# Substitutions in a minibinder against a bacterial response regulator

The target is a bacterial response regulator, or possibly one domain of it.

Target sequence: MKKILIAEDDPMLADIYSRKFEIGGFEVILASTGLEAVNKARETKPDVILLDLVLPEIDGFEALKQIREDKNLDKTKIIISSNLSQEDERQRAEDLGANGFITKANFTPQEMIEKVQEALLDN

Starting binder sequence: SNLSPEERREVEEAIDRVLDILYVIIMKMRRVKFLLDKARAAGSGEAERYEREYERLLRQYQFYVRLWKRLLAQ

Co-folded model of the target and the binder:
Amino acid sequence: MKKILIAEDDPMLADIYSRKFEIGGFEVILASTGLEAVNKARETKPDVILLDLVLPEIDGFEALKQIREDKNLDKTKIIISSNLSQEDERQRAEDLGANGFITKANFTPQEMIEKVQEALLDN
Amino acid sequence: SNLSPEERREVEEAIDRVLDILYVIIMKMRRVKFLLDKARAAGSGEAERYEREYERLLRQYQFYVRLWKRLLAQ
């Protein structure tokens, strides 16, 4: 069973993502802040992280940076999630080591699961 | 649980559909809220239309949240 860490501070969206990914066959771990995301990534070593850019404490870019600095998480896939797609945000995520970038409004939850599964198949 | 494997599968499929509906409603509510805030700032008469649409979406949201909770209790 693949393990996903979902870093999302909106409790309604976190509940929806959690249930959808559980139905999709994932063990789900939730974080509601950027710092909690980093800590839980280190503790649980998930297969994939769905990481929102707008998070309390530290934002998603800073969380991405800290996770990529941890050698024990080198193989963890990280997909940045954003409300609005801007090319500079996508490029910055890629430069910091993200494996993918999703604009929430452009994808159904099922399409997001498919994007996550695609990222897990890439080496 | 009193559900057969087939009935459990049907409940899980219903939950899956309800979550898709809720996601769409949430995305629409966010868009309408953005437009409402913009219209209010501009003093636009459109604000009343966006307010009514937001309230309609909120009622739909509340209905499907209750349905989701009932399905989870199966």
């Amino acid at each position: 069973m693949k393990k996903i860490l979902i870093a999302e501070d909106d409790p309604m969206l976190a509940d929806i993502y959690s249930r959808k990914f559980e139905i999709g066959g994932f063990e789900v771990i939730l974080a509601s802040t950027g710092l909690e995301a980093v800590n839980k990534a280190r503790e649980t070593k998930p297969d994939v992280i769905l990481l929102d850019l707008v998070l309390p404490e530290i934002d998603g870019f800073e969380a991405l940076k800290q996770i990529r600095e941890d050698k024990n998480l080198d193989k963890t896939k990280i997909i940045i999630s954003s409300n609005l797609s801007q090319e500079d945000e996508r490029q910055r995520a890629e430069d910091l080591g993200a494996n993918g970038f999703i604009t929430k409004a452009n994808f159904t939850p099922q399409e997001m699961i498919e994007k996550v599964q695609e990222a897990l198949l890439d080496n | 649980s009193n559900l057969s494997p087939e009935e459990r599968r049907e409940v899980e499929e219903a939950i899956d559909r309800v979550l898709d509906i809720l996601y769409v409603i949430i995305m629409k509510m966010r868009r309408v809220k953005f437009l409402l805030d913009k219209a209010r700032a501009a003093g636009s008469g459109e604000a009343e239309r966006y307010e009514r649409e937001y309230e309609r979406l909120l009622r739909q949201y509340q209905f499907y949240v209750r349905l989701w909770k009932r399905l989870l209790a199966q």

All structures here are computed, as is every judgment that a substitution strengthens, weakens or maintains binding.

## 1. D16R

D16, in the binder's first helix, forms a salt bridge with target K20. With arginine there, the binder is predicted to bind worse, and the starting design remains the reference. The variant cannot be placed reliably on the target. Reversing the charge probably turns attraction to the lysine into repulsion.

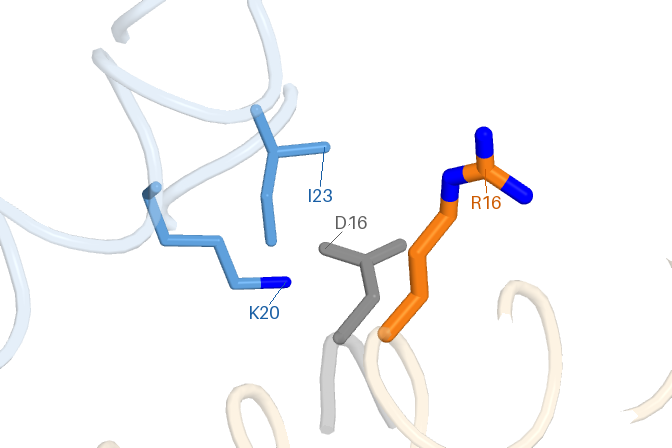
D16R near target K20 and I23, with the old side chain gray, the new one orange and target residues blue. Here and below, any dashes link polar atoms that lie close in one sampled model; the discussion ignores those that don't recur across predictions.

## 2. E12Y

Binder E12, also in the first helix, only grazes target R19. Tyrosine leaves predicted binding about level, so the reference stands. The ring finds no lasting partner, although binder Y23 and M27 now touch target K104. Position 12 seems too peripheral to contribute much.

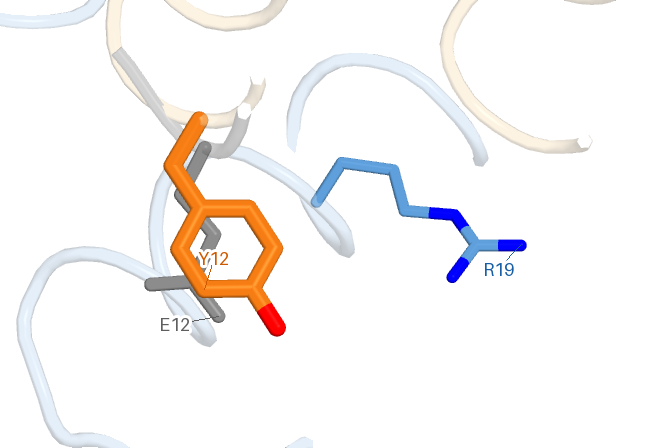
E12Y beside target R19.

## 3. W68R

In the binder's second helix, W68 rests against target D15. The calculation favors arginine, and this variant becomes the reference.

R68 forms a salt bridge with D15, plausibly a better partner for a carboxylate than a bulky indole, despite the like charge of target R19 nearby. Other contacts shift too: binder Y23 gains a hydrogen bond to the backbone of target F107, while binder D16 loses its bridge to target K20. The benefit may therefore not be purely local.

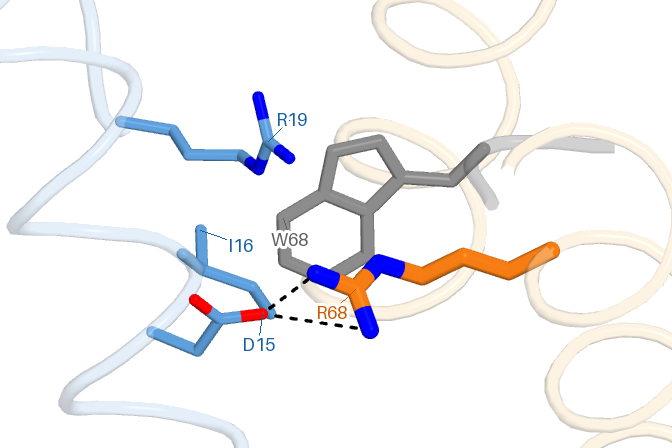
W68R with target D15, I16 and R19.

## 4. R68H

Histidine replaces the binder arginine that pairs with target D15 and lies close to target R19. The predicted effect is neutral, and R68 stays. H68 makes no persistent contact, but binder Y61 and V65 settle against target M12. That packing, with relief from the repulsion by R19, may offset the lost salt bridge.

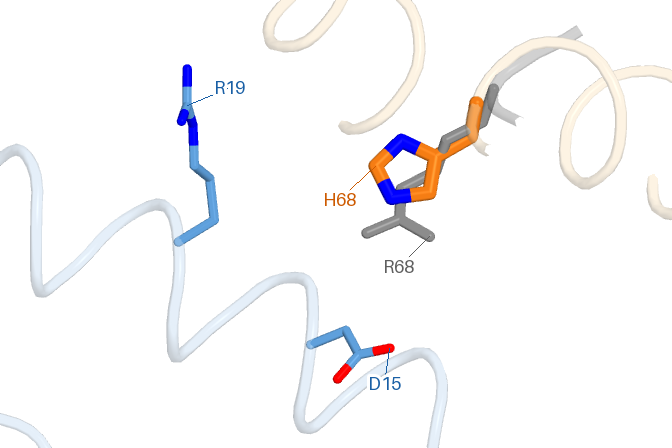
R68H near target D15 and R19.

## 5. I26F

I26, in the binder's first helix, sits against the hydrophobic target residues M12 and L13. By the model, the phenylalanine variant is much less likely to bind, and isoleucine is kept.

The ring touches both residues and reaches target D10. However, binder L19 loses target I16, M27 loses target L13, and Y23 loses its hydrogen bond to target Y17. The larger side chain probably displaces its neighbors, a cost that restored contacts with target K20 and M12 do not repay.

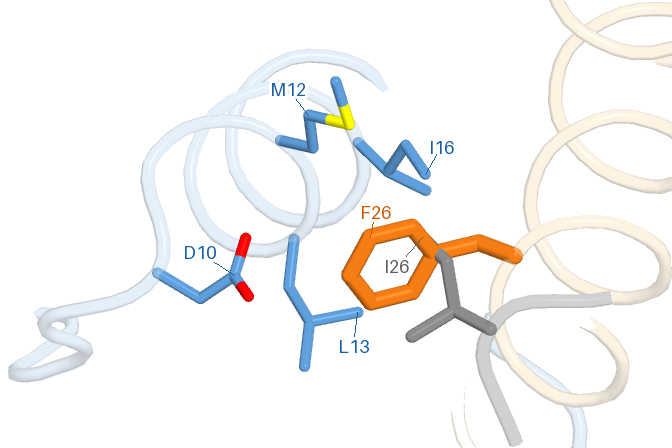
I26F among target D10, M12, L13 and I16.

## 6. R30N

Binder R30, farther along the first helix, forms a salt bridge with target D10 and a hydrogen bond with target N83, but lies near the positive K104 of the target. Asparagine has a positive predicted effect and joins the reference.

N30 keeps the hydrogen bond and packing with N83, and binder R68 now touches target M12. Removing the repulsion from K104 apparently outweighs giving up the salt bridge.

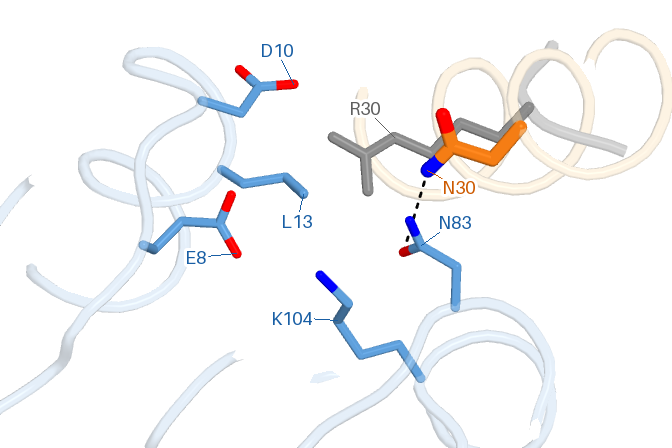
R30N with target D10, N83 and K104.

## 7. Y23H

Y23, in the binder's first helix, contacts target L13, I16, Y17 and P109, and hydrogen-bonds to Y17 and the backbone of target K104 and F107. The histidine variant is predicted to bind better and becomes the reference.

H23 retains only the hydrogen bond to Y17 and packing with Y17 and P109. Meanwhile, binder D16 re-engages target K20, and binder Y61 takes over from R68 against target M12. A smaller polar ring may let the helix seat more comfortably.

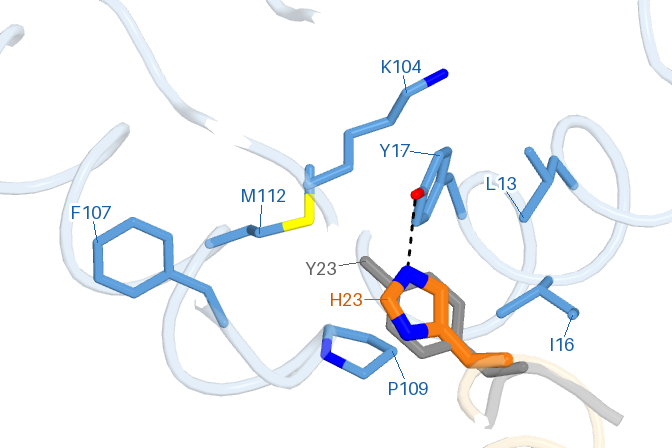
Y23H among target I16, Y17, K104, F107 and P109.

## 8. F34Y

Late in the binder's first helix, F34 leans on L84 in a target loop. The calculation has no real preference between it and tyrosine, so F34 remains. Y34 makes the same contact, and its hydroxyl finds no partner on the target.

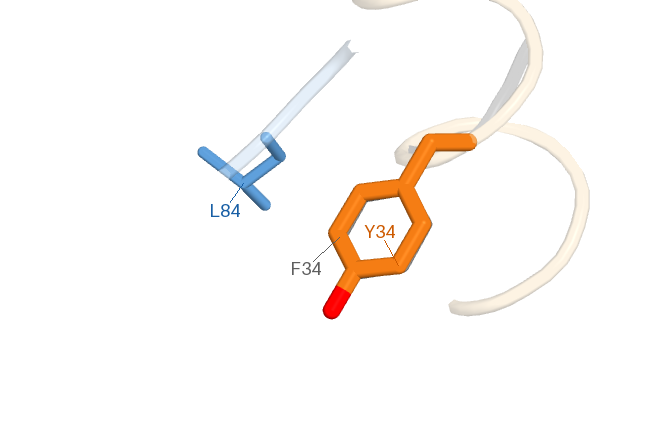
F34Y beside target L84.

## 9. L19R

Binder L19, in the first helix, lies against target I16 and R19. Arginine is strongly disfavored by the calculation, and leucine stays. No dependable bound arrangement emerges. The substitution likely spoils hydrophobic packing on I16 while bringing positive charge close to target R19 and K20.

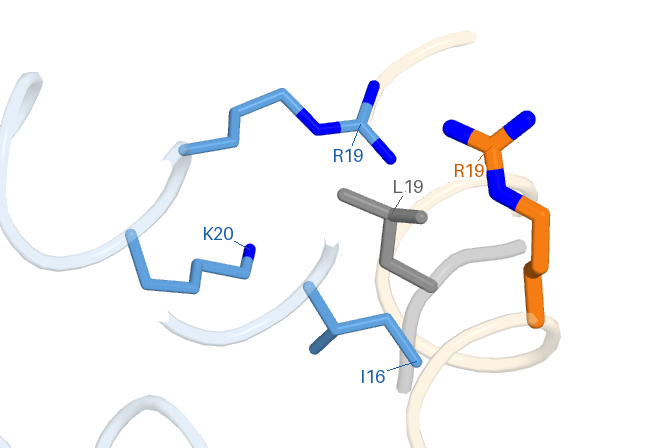
L19R with target I16, R19 and K20.

## 10. R68Y

Binder R68 still pairs with target D15, near target R19. Tyrosine makes the binder more likely to bind, by the model, and is carried into the reference.

Y68 lies against target M12, and binder H23 gains contact with target I16. Aromatic rings pack well with methionine, and a neutral one avoids repulsion from R19, which together may be worth more than the salt bridge. The original tryptophan sat against D15 instead, so ring placement seems to matter.

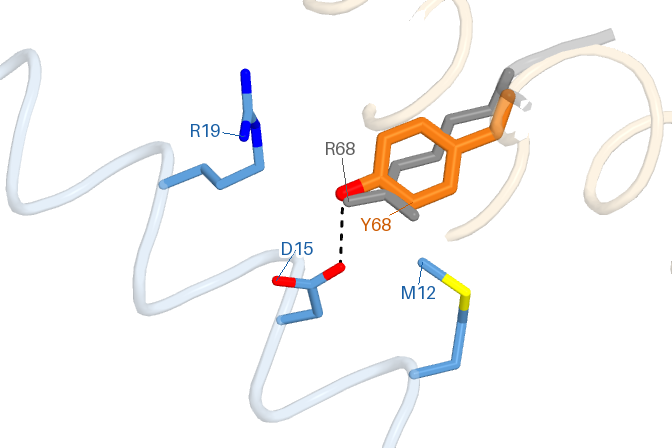
R68Y with target M12, D15 and R19.

## 11. H23Y

Binder H23 now touches target I16, Y17 and P109 and hydrogen-bonds to Y17. Restoring tyrosine has a negative predicted effect, so histidine is retained.

Y23 keeps those interactions, adds target L13 and T108, and bonds again to the backbone of target K104 and F107. The contacts do not explain the result, but the preference for histidine holds in both backgrounds.

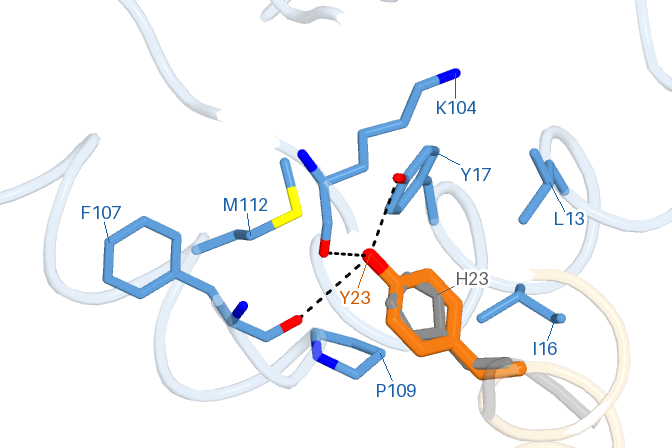
H23Y among target L13, I16, Y17, K104, F107 and P109.

## 12. D20E

Binder D20, in the first helix, forms a salt bridge with target K20. Glutamate is disfavored by the calculation, leaving the reference unchanged. E20 preserves the bridge, but binder D16 loses its backbone hydrogen bond to K20. The longer side chain may hold the lysine where it cannot serve both acids as well.

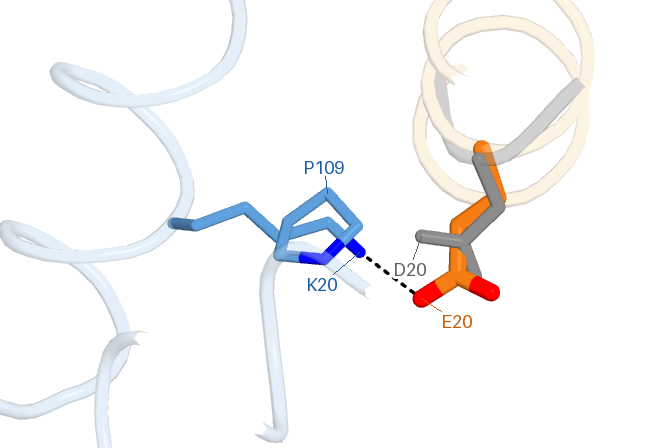
D20E near target K20 and P109.

## 13. Y68M

Binder Y68 rests on target M12. With methionine, the design is predicted to bind far worse, and tyrosine stays.

M68 makes no stable contact. Binder L22 also loses target M12, H23 loses target I16, and N30 loses its hydrogen bond to target N83, while L72 moves against target R19. Histidine also lacked contact at position 68 yet matched arginine, so this wider loosening is a likelier cause than the missing contact alone.

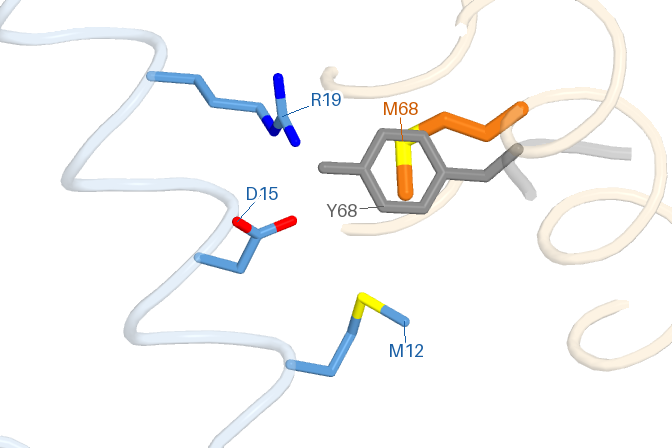
Y68M near target M12, D15 and R19.

## 14. F34D

Aspartate replaces the binder phenylalanine that touches target L84. Predicted binding is essentially unchanged, and the reference keeps F34. D34 still contacts L84. Since a small acid does about as well as either aromatic ring, this contact probably contributes little.

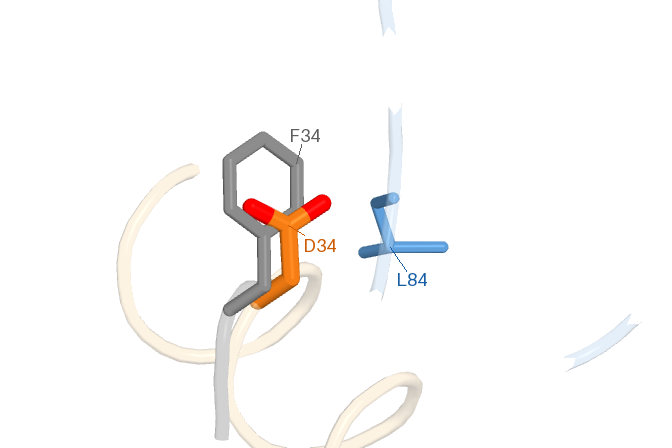
F34D beside target L84.

## 15. H23V

Valine takes the place of binder H23, which contacts target I16 and P109 and hydrogen-bonds to target Y17. The predicted effect is strongly negative, so H23 remains. V23 still touches I16 and P109 but loses Y17 entirely. A new hydrogen bond between binder Y68 and target R19 does not compensate, suggesting that the link to Y17 matters.

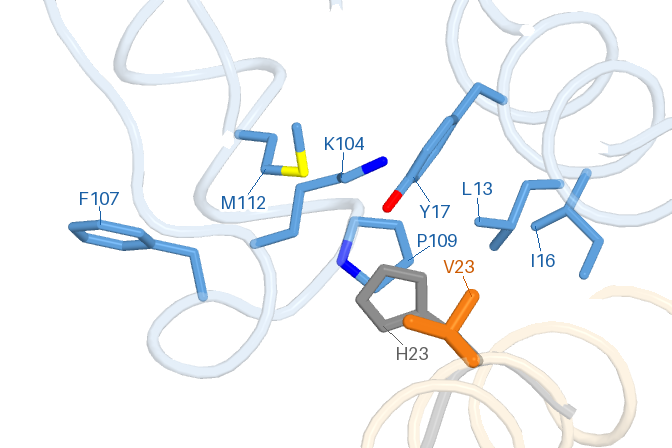
H23V with target I16, Y17 and P109.

## 16. H23F

Phenylalanine replaces the same binder histidine, the hydrogen-bond partner of target Y17. This variant is far less likely to bind, by the model, and the reference holds.

F23 touches target L13, I16, Y17, T108 and P109 but cannot make the hydrogen bond. Binder D16 also abandons target K20 for target R19. Phenylalanine and valine both lack the bond and carry larger penalties than tyrosine, which keeps it, so packing alone appears insufficient here.

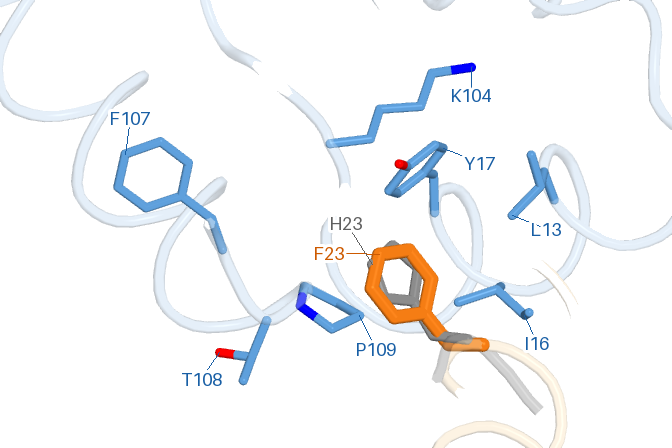
H23F among target L13, I16, Y17, T108 and P109.

## 17. L72I

L72, near the end of the binder's second helix, just brushes target R19. Isoleucine is predicted to bind about equally well, and leucine is kept. I72 is just as marginal a contact, so its different branching probably matters little.

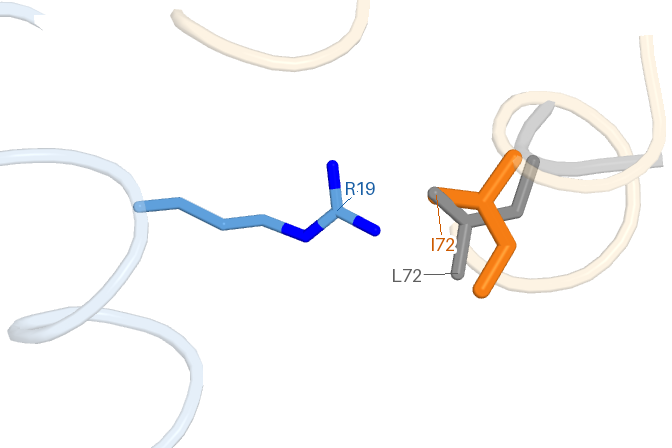
L72I near target R19.

## The resulting design

The best design carries Y23H, R30N and W68Y, the last reached by way of arginine. It is predicted to bind far better than the starting design, with a confidently modelled interface.

Final binder sequence: SNLSPEERREVEEAIDRVLDILHVIIMKMNRVKFLLDKARAAGSGEAERYEREYERLLRQYQFYVRLYKRLLAQ

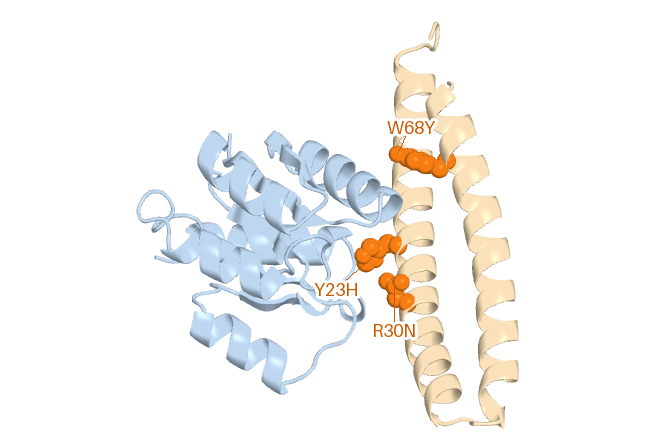
The final complex, with the target pale blue, the binder pale orange and side chains that differ from the start as orange spheres.

## What the target wants from a binder

The predictions favor a hydrophobic face over target M12, L13 and I16, supplied by binder L19, L22, I26 and M27. Tyrosines at binder positions 61 and 68 cover M12 from the second helix. Positive charge at 19, a bulky ring at 26 and methionine at 68 are strongly disfavored.

Around this face, the calculation prefers compact polar side chains. Binder aspartates at 16 and 20 pair with target K20, where arginine at 16 or the longer glutamate at 20 does worse. Position 23 favors histidine, hydrogen-bonded to target Y17, over tyrosine and especially over nonpolar residues. Position 30 favors a neutral asparagine that bonds to target N83 without placing positive charge beside target K104.

Binder positions 12, 34 and 72 tolerate the substitutions tried. Extra contacts or salt bridges do not by themselves improve predicted binding, and charges that face like charges on the target are best avoided.